The target is an anti-sigma factor antagonist from Bacteroidota. Its binding site was largely helical, with hydrophobic Leu58, Leu62, Ile87, Ile90 and Phe93 lying among Ser55, Ser91, Tyr25 and charged residues such as Arg59, Lys66 and Glu86.

Target sequence: MKITIDRTDEGFLVVLNGRVDTTNYNAFENSIAHLYNEKGAAIYLDCSGLDYISSSGLRIFLTLQKKVKVQGGMLKIFAMQPQIKEIFDISGFSSIFSIYPDYETAKHAG

Starting binder: NNEREEELERKIKMLEMFLREAEEEKREVQKRMEEIAKNGDEDSEEEEEEYKEEIEEIDEFLEILQARLEILKERKEEAEERQ

Co-folded model of the target and the binder:
Amino acid sequence: MKITIDRTDEGFLVVLNGRVDTTNYNAFENSIAHLYNEKGAAIYLDCSGLDYISSSGLRIFLTLQKKVKVQGGMLKIFAMQPQIKEIFDISGFSSIFSIYPDYETAKHAG
Amino acid sequence: NNEREEELERKIKMLEMFLREAEEEKREVQKRMEEIAKNGDEDSEEEEEEYKEEIEEIDEFLEILQARLEILKERKEEAEERQ
Repeated sequence: MKITIDRTDEGFLVVLNGRVDTTNYNAFENSIAHLYNEKGAAIYLDCSGLDYISSSGLRIFLTLQKKVKVQGGMLKIFAMQPQIKEIFDISGFSSIFSIYPDYETAKHAG
Repeated sequence: NNEREEELERKIKMLEMFLREAEEEKREVQKRMEEIAKNGDEDSEEEEEEYKEEIEEIDEFLEILQARLEILKERKEEAEERQ
């Protein structure tokens, strides 16, 4: 699992590469936890390199969404692979998150 | 959407697996919290509060998945009645 986080003019760009599973989900959360305290932040989550997500990983996405919203910000997910999108659809999470095909669409969606 | 019964059963099994994994995670957090509570010092109290917050997050996640599971089970029952 590799994560990069960059400040941009639009907010934060978070890029996920690899897998979120039972062996690394704590490290994943630790890497993004500072975003929980960013007031009014727009968080753009690039999932193009995300190959697998466990139950723990899905919970962390929910926690990130909740805590960013409490701080007056927003979470936008983009470029989700079909197998990951199916997990979100099955779990009912697709309606909870703002999911877009690509970064440009996510930036202009409002 | 007219979903096949086999597809619904696959989705239900995936949700049940996720629920079991989250329940196990909750039990492990509860166990660690109970062990720390036995110490009773200031650092243990802060750590215990962090575990309580994690348990609340897991409980919220479980509620969402359980609600979704009930919807899929209802759809499966309806599909069986149409056959």

This 83-residue minibinder met the site with two helices. The first laid Lys11, Met14 and Leu15 against the target's Ile90, and Phe18 against its Ser55 and Leu58. The second contributed Phe61, Ile64, Arg68 and several salt-bridging glutamates.

All structures and binding changes described here were computed, and none was confirmed by experiment. Each candidate was made by mutating the template, the best binder up to that point, and was compared with it.

## Candidate 1: positions 6 and 11

E6R and K11W together ranked higher than the starting design and formed the new template. Position 6 made no lasting target contact with either residue. Lys11 had packed on the target's Ile90, whereas Trp11 covered Asp89 as well. The broad indole was therefore the likelier source of the gain, although it was not tested alone.

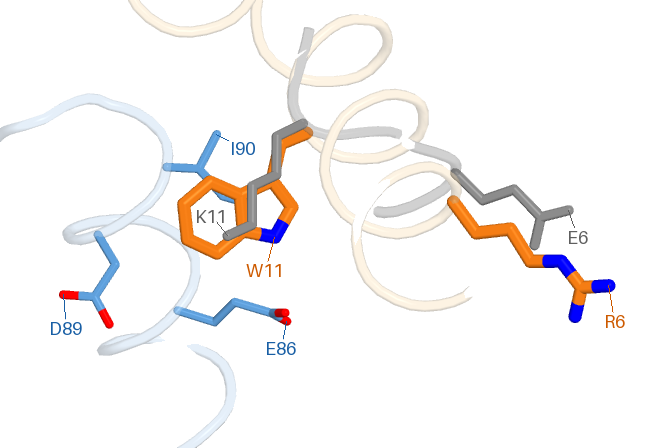
K11W and E6R with the target's Glu86, Asp89 and Ile90, showing old side chains in gray, new ones in orange and target residues in blue. Only one of the repeated predictions is pictured each time, with dashes for its possible hydrogen bonds; the text goes by what most predictions agree on, which may be fewer bonds.

## Candidate 2: positions 14 and 25

M14V with E25L was predicted to improve binding, and both were carried forward. Val14 preserved methionine's contact with the target's Ile90. Leu25 gave up glutamate's salt bridge to target Arg59 and hydrogen bond to Tyr25, but still packed on that tyrosine, which now hydrogen-bonded to the binder's Glu54. A nonpolar neighbor may have suited the ring better.

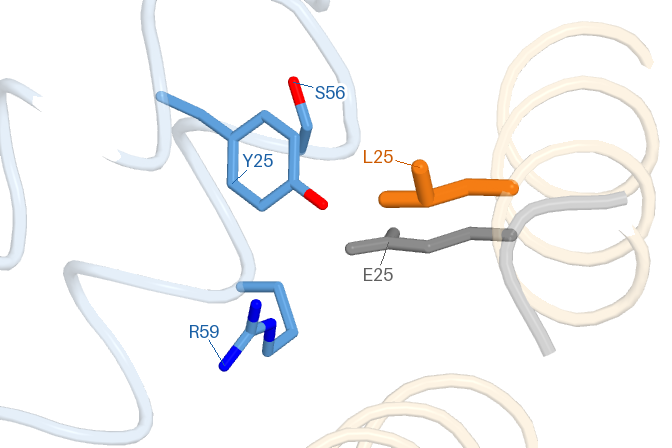
E25L with the target's Tyr25, Ser56 and Arg59.

## Candidate 3: positions 61 and 68

F61L and R68L produced what was expected to be a much weaker binder, so the template stayed. On the second helix, Phe61 had spanned the target's Ser55, Leu58, Arg59, Leu62 and Phe93; leucine no longer reached Leu58. Leu68 packed on target Phe93 but could not replace arginine's hydrogen bonds to the backbone of Asp89 and Ile90. Either loss could have been costly.

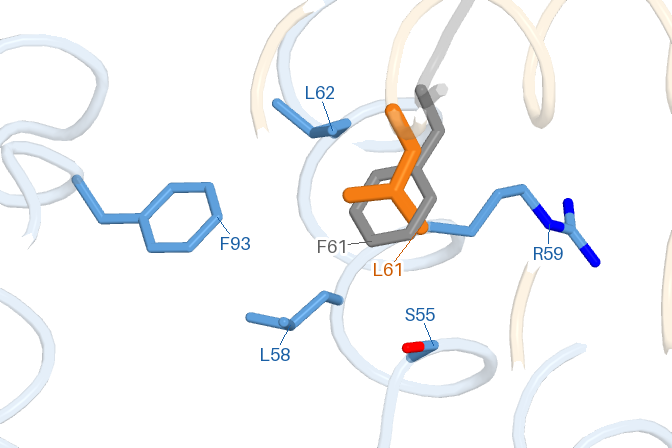
F61L with the target's Ser55, Leu58, Arg59, Leu62 and Phe93.

## Candidate 4: positions 11 and 57

The pair W11E and E57D ranked lower and was dropped. Glu11 retained the target's Ile90 but lost Asp89, whose charge it shared. Glu57 had formed salt bridges with target Arg59 and Lys67 and packed on Thr63, while the shorter aspartate paired only with Lys66. Escaping the like charge of target Glu29 apparently did not compensate.

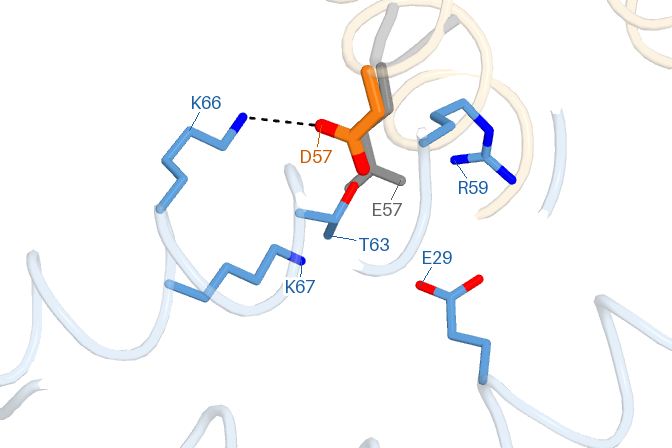
E57D with the target's Glu29, Arg59, Thr63, Lys66 and Lys67.

## Candidate 5: positions 53 and 65

E53A with L65D was predicted to impair binding severely, and neither was kept. Ala53 removed a salt bridge to the target's Lys67. Leu65 had packed on target Ser91, but aspartate only grazed Ser91 and Phe93, and the binder's Phe61 lost hold of target Leu62. A carboxylate beside this hydrophobic patch would plausibly be expensive to strip of water.

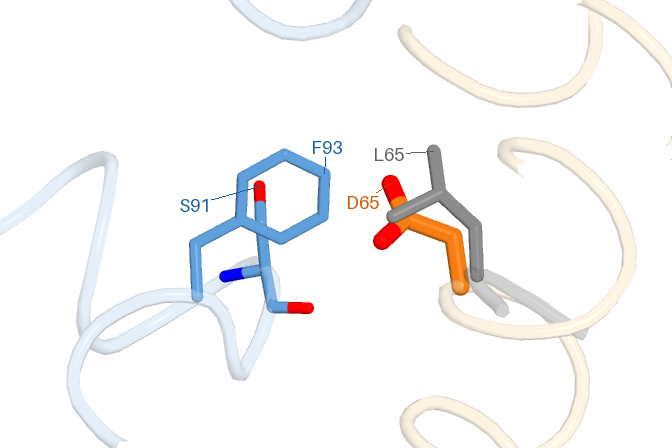
L65D with the target's Ser91 and Phe93.

## Candidate 6: positions 11 and 21

Combining W11Y and E21T was expected to hurt, leaving the template unchanged. Tyr11 was still aromatic, yet its smaller ring packed on the target's Ile90 without covering Asp89. Further along the first helix, Glu21 had hydrogen-bonded to target Ser55, which the short threonine scarcely reached. Both side chains seemed to fall short of their former partners.

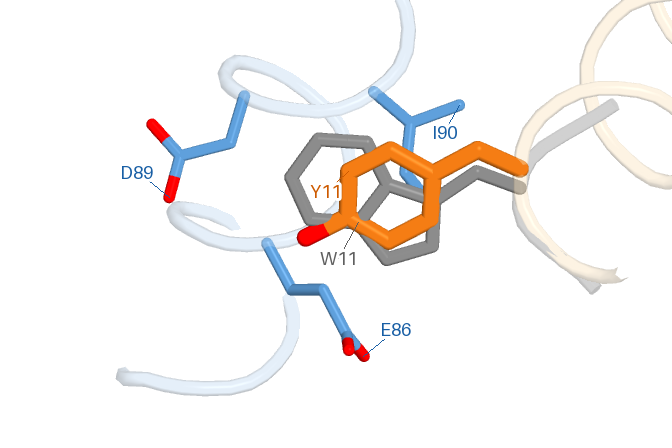
W11Y with the target's Glu86, Asp89 and Ile90.

## Candidate 7: positions 11 and 68

W11V and R68Q ranked below the template and were set aside. Val11 packed on the target's Ile90 and Ser91 but left Asp89. Gln68 hydrogen-bonded to the backbone of target Ser91 in place of Asp89 and Ile90. Arginine's long, positive side chain probably suited those carbonyls near a helix end better than a neutral amide did.

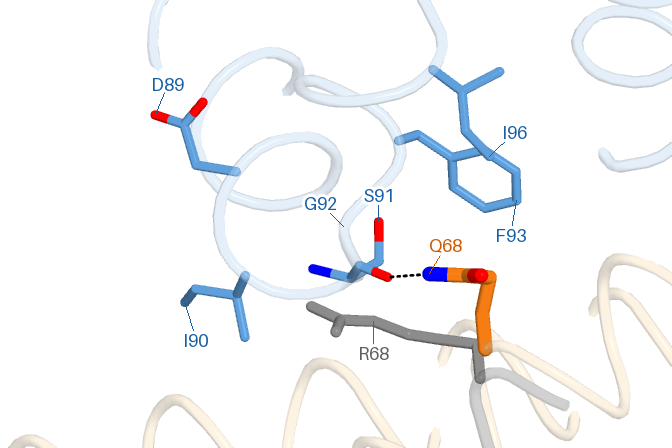
R68Q with the target's Asp89, Ile90, Ser91, Gly92, Phe93 and Ile96.

## Candidate 8: positions 22, 58 and 65

With A22N, I58E and L65N, the candidate ranked far lower and was discarded. The binder's Ala22 and Ile58 had lightly brushed the target's Ser55 and Arg59, respectively, and its Leu65 had packed on Ser91. All became polar, but the complex could not be modelled reliably, so there were no new contacts to explain the drop.

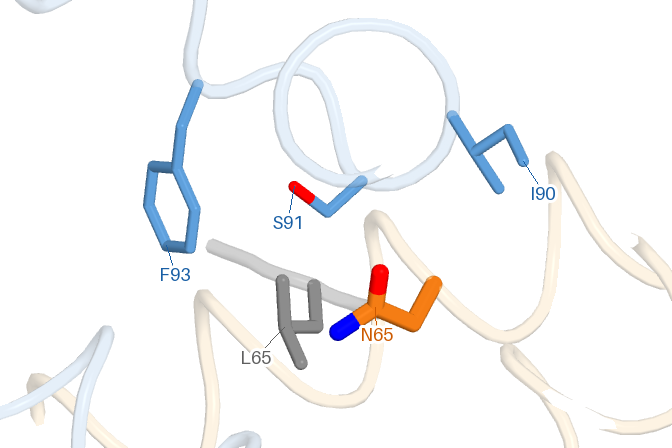
L65N with the target's Ile90, Ser91 and Phe93.

## Candidate 9: positions 9, 18 and 64

E9Q, F18L and I64V gave what was expected to be a stronger binder, which became the template. Position 9 stayed off the interface. Leu18 kept phenylalanine's backbone hydrogen bond to the target's Ser55 and its packing on Leu58, but stopped packing on Ser55 and Ile87. Val64 only skimmed target Leu62, where isoleucine had packed. The binder's Leu25 gained target Ser56, hinting at slightly different seating, but the contacts did not clearly explain the gain.

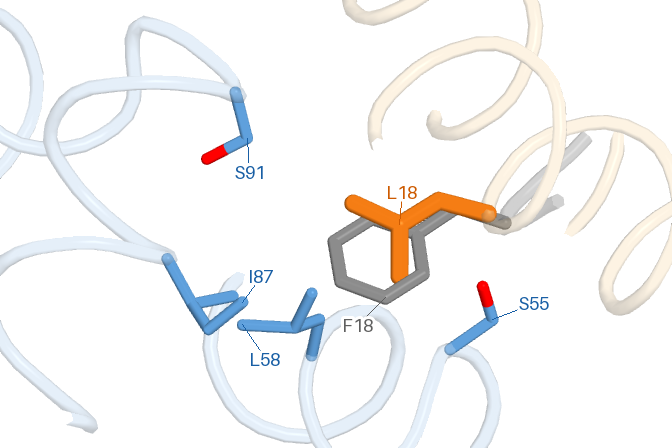
F18L with the target's Ser55, Leu58, Ile87 and Ser91.

## Candidate 10: positions 1, 15 and 60

N1S, L15A and E60D left the ranking about level and were not adopted. The binder's N-terminal residue made no steady contact, and Leu15 was by now marginal to the target's Ile90 and Ser91, so alanine gave up little. Asp60 maintained glutamate's salt bridge with target Lys66, suggesting that either acid could serve there.

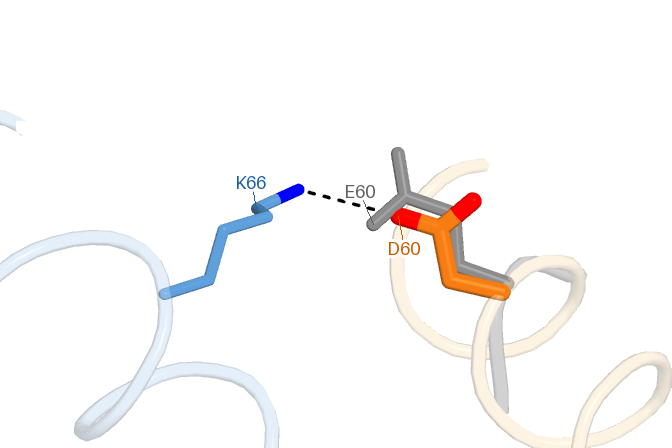
E60D with the target's Lys66.

## Candidate 11: positions 31 and 81

K31R plus E81A was predicted to leave binding essentially unchanged, and the template stood. Neither position, one on each helix, engaged the target before or after mutation.

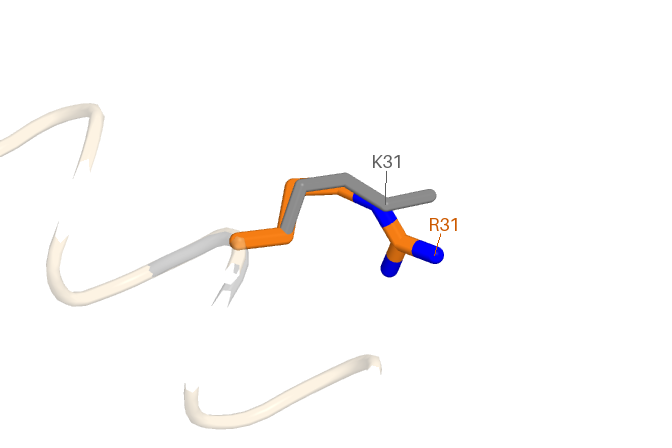
K31R, with no target residue near enough to draw.

## Candidate 12: positions 11, 18 and 22

W11I, L18N and A22Q were together expected to hurt badly and went no further. Ile11 lost the target's Asp89, while Asn18 packed on Ser55 but lost Leu58 and the backbone hydrogen bond. Gln22 made new hydrogen bonds to target Ser55, Ser56 and Arg59, yet the binder's Leu25 and Phe61 lost contact with Ser56 and Leu62, respectively. The added polar bonds apparently could not pay for the lost packing.

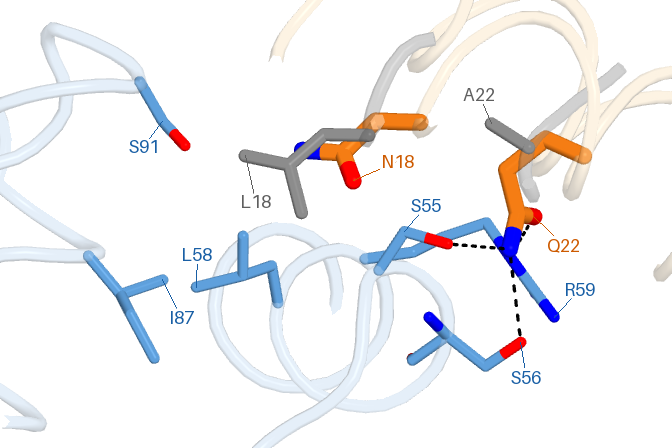
L18N and A22Q with the target's Ser55, Ser56, Leu58, Arg59, Ile87 and Ser91.

## Candidate 13: positions 33 and 54

The candidate bearing M33L and E54R ranked about the same and did not replace the template. Position 33 lay outside the interface. Arg54 traded glutamate's hydrogen bond to the target's Tyr25 for one to Asn26 and a salt bridge with Glu29, but also approached the positive Arg59. These effects may have cancelled.

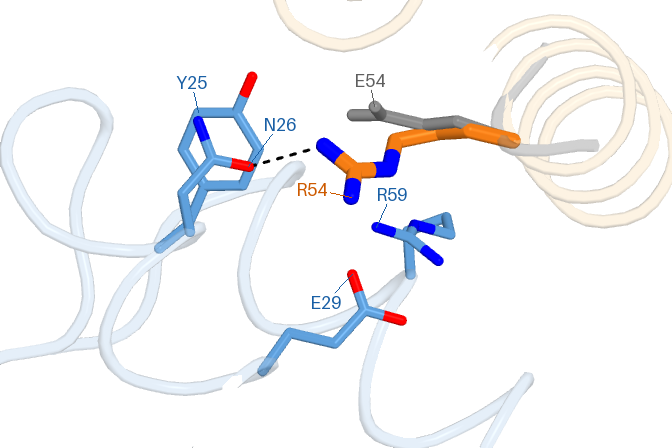
E54R with the target's Tyr25, Asn26, Glu29 and Arg59.

## Candidate 14: positions 36 and 38

No appreciable change in binding was predicted for I36V with K38R, and they were not retained. Both were conservative swaps on the first helix, at positions with no persistent target contact.

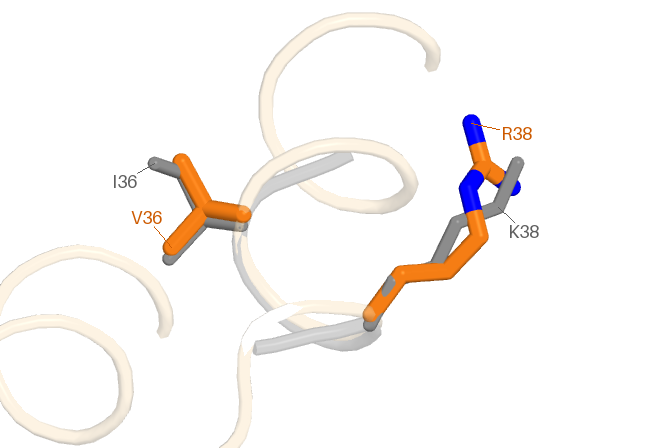
I36V and K38R, with no target residue close enough to show.

## Candidate 15: positions 58 and 74

I58T and E74R ranked alongside the template, which remained in place. Threonine, like isoleucine, made only glancing contact with the target's Arg59, and position 74 made no steady contact. Position 58 thus appeared to tolerate a small polar residue.

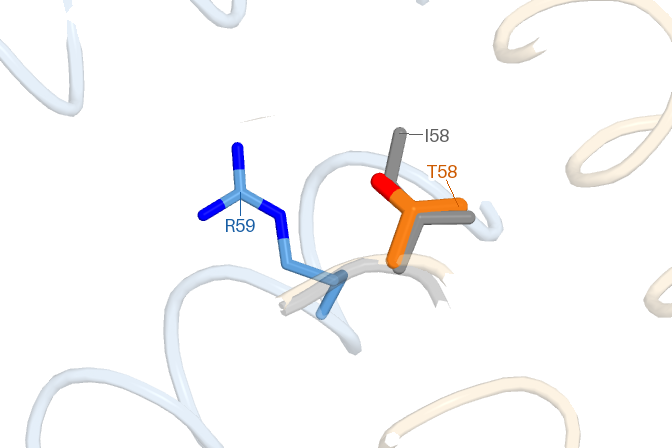
I58T with the target's Arg59.

## Candidate 16: positions 14, 25 and 54

Introducing V14F, L25F and E54Y was predicted to impair binding sharply, and all were abandoned. Phe14 added the target's Ile87 to its Ile90 contact, while Phe25 kept Tyr25 but lost Ser56. Tyr54 left target Tyr25 to pack on and hydrogen-bond with Arg59, and the binder's Glu57 stopped packing on Thr63. The rings may have crowded the interface, though none could be singled out.

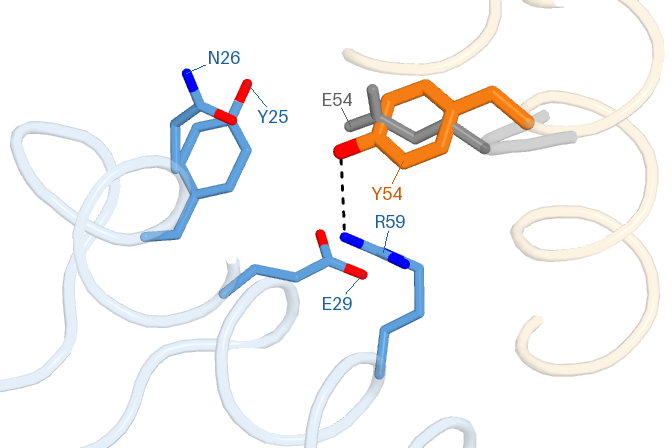
E54Y with the target's Tyr25, Asn26, Glu29 and Arg59.

## Candidate 17: positions 11 and 65

W11V with L65I was expected to make a weaker binder, so the template was kept. Ile65 packed on the target's Ser91 as leucine had, whereas Val11 held Ile90 but again lost Asp89. That pointed toward the missing tryptophan, although isoleucine's branched shape might also have contributed.

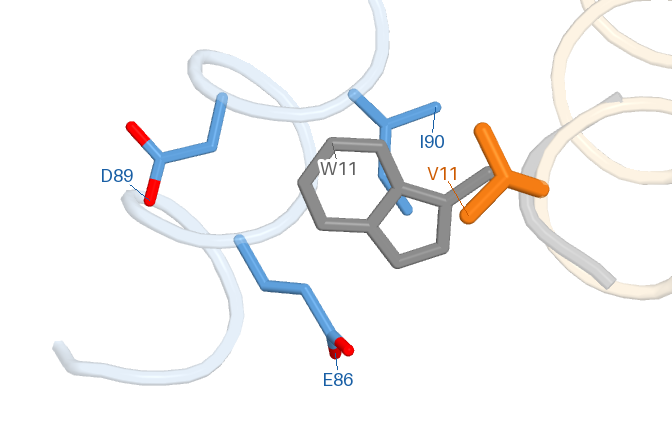
W11V with the target's Glu86, Asp89 and Ile90.

## Candidate 18: positions 22 and 64

A22G and V64A were expected neither to help nor to hurt noticeably, and were not taken up. Gly22, like alanine, just brushed the target's Ser55. Ala64 lost valine's faint contacts with target Leu62, Phe93 and Ile96, while the binder's Leu65 picked up Phe93, perhaps making up the difference.

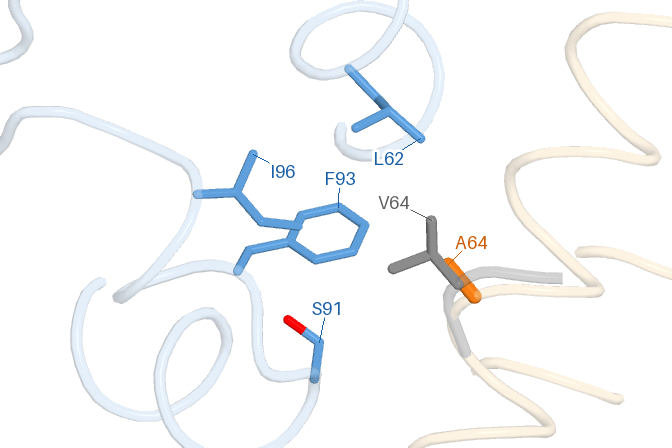
V64A with the target's Leu62, Ser91, Phe93 and Ile96.

## Candidate 19: positions 14, 18 and 22

V14T, L18M and A22P ranked lower and were not carried forward. Thr14 still packed on the target's Ile90, and Met18 kept the backbone hydrogen bond to Ser55 but lost Leu58. Pro22 packed on target Ser55, though proline tends to distort a helix, and the neighboring Glu21 rearranged its hydrogen bonds. Lost packing and helix strain were both plausible causes.

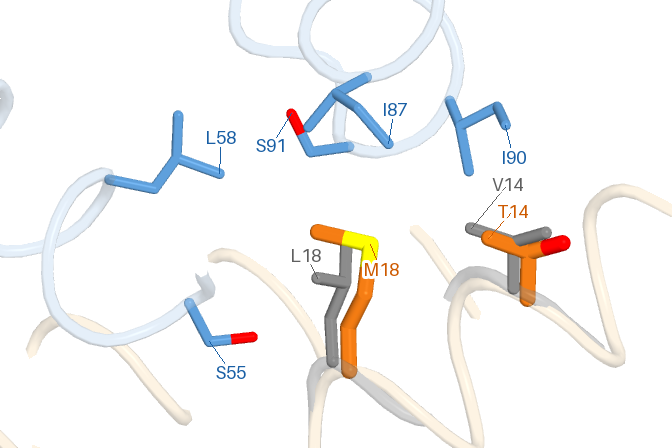
L18M and V14T with the target's Ser55, Leu58, Ile87, Ile90 and Ser91.

## The final design

Candidate 9 was the best overall. Carrying E6R, E9Q, K11W, M14V, F18L, E25L and I64V, it ranked far higher than the starting binder and had a confidently modelled interface.

Final binder: NNERERELQRWIKVLEMLLREAEELKREVQKRMEEIAKNGDEDSEEEEEEYKEEIEEIDEFLEVLQARLEILKERKEEAEERQ

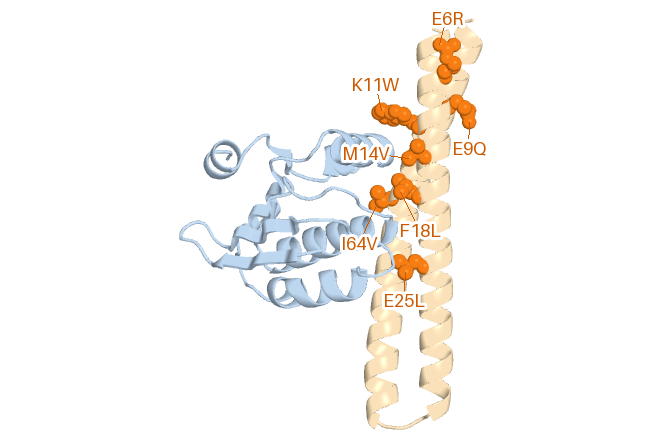
The whole final complex, with the target in pale blue, the binder in pale orange and side chains that differ from the start as orange spheres.

## What the target wanted

On the binder's first helix, the predictions favored Trp11 across the target's Asp89 and Ile90, compact Val14 on Ile90, Leu18 on Leu58 and Leu25 on Tyr25. The binder's Arg10 and Glu21 supplied polar links to target Glu86 and Ser55, respectively.

On the second helix, they favored aromatic Phe61 against the target's Leu58, Leu62 and Phe93, nonpolar Leu65 on Ser91, and Arg68 bonding to the backbone of Asp89 and Ile90. Long, acidic Glu57 and either acid at position 60 complemented target Lys66. Small residues sufficed at binder positions 15, 22 and 64, and position 54 accepted glutamate or arginine.

Because mutations always came in groups, individual preferences remained inferences. The predictions nevertheless argued against replacing Trp11, Phe61 or Arg68, shortening Glu21 or Glu57, putting polar residues at 18 or 65, placing proline or larger side chains at 22, and loading positions 14, 25 and 54 with aromatic rings together.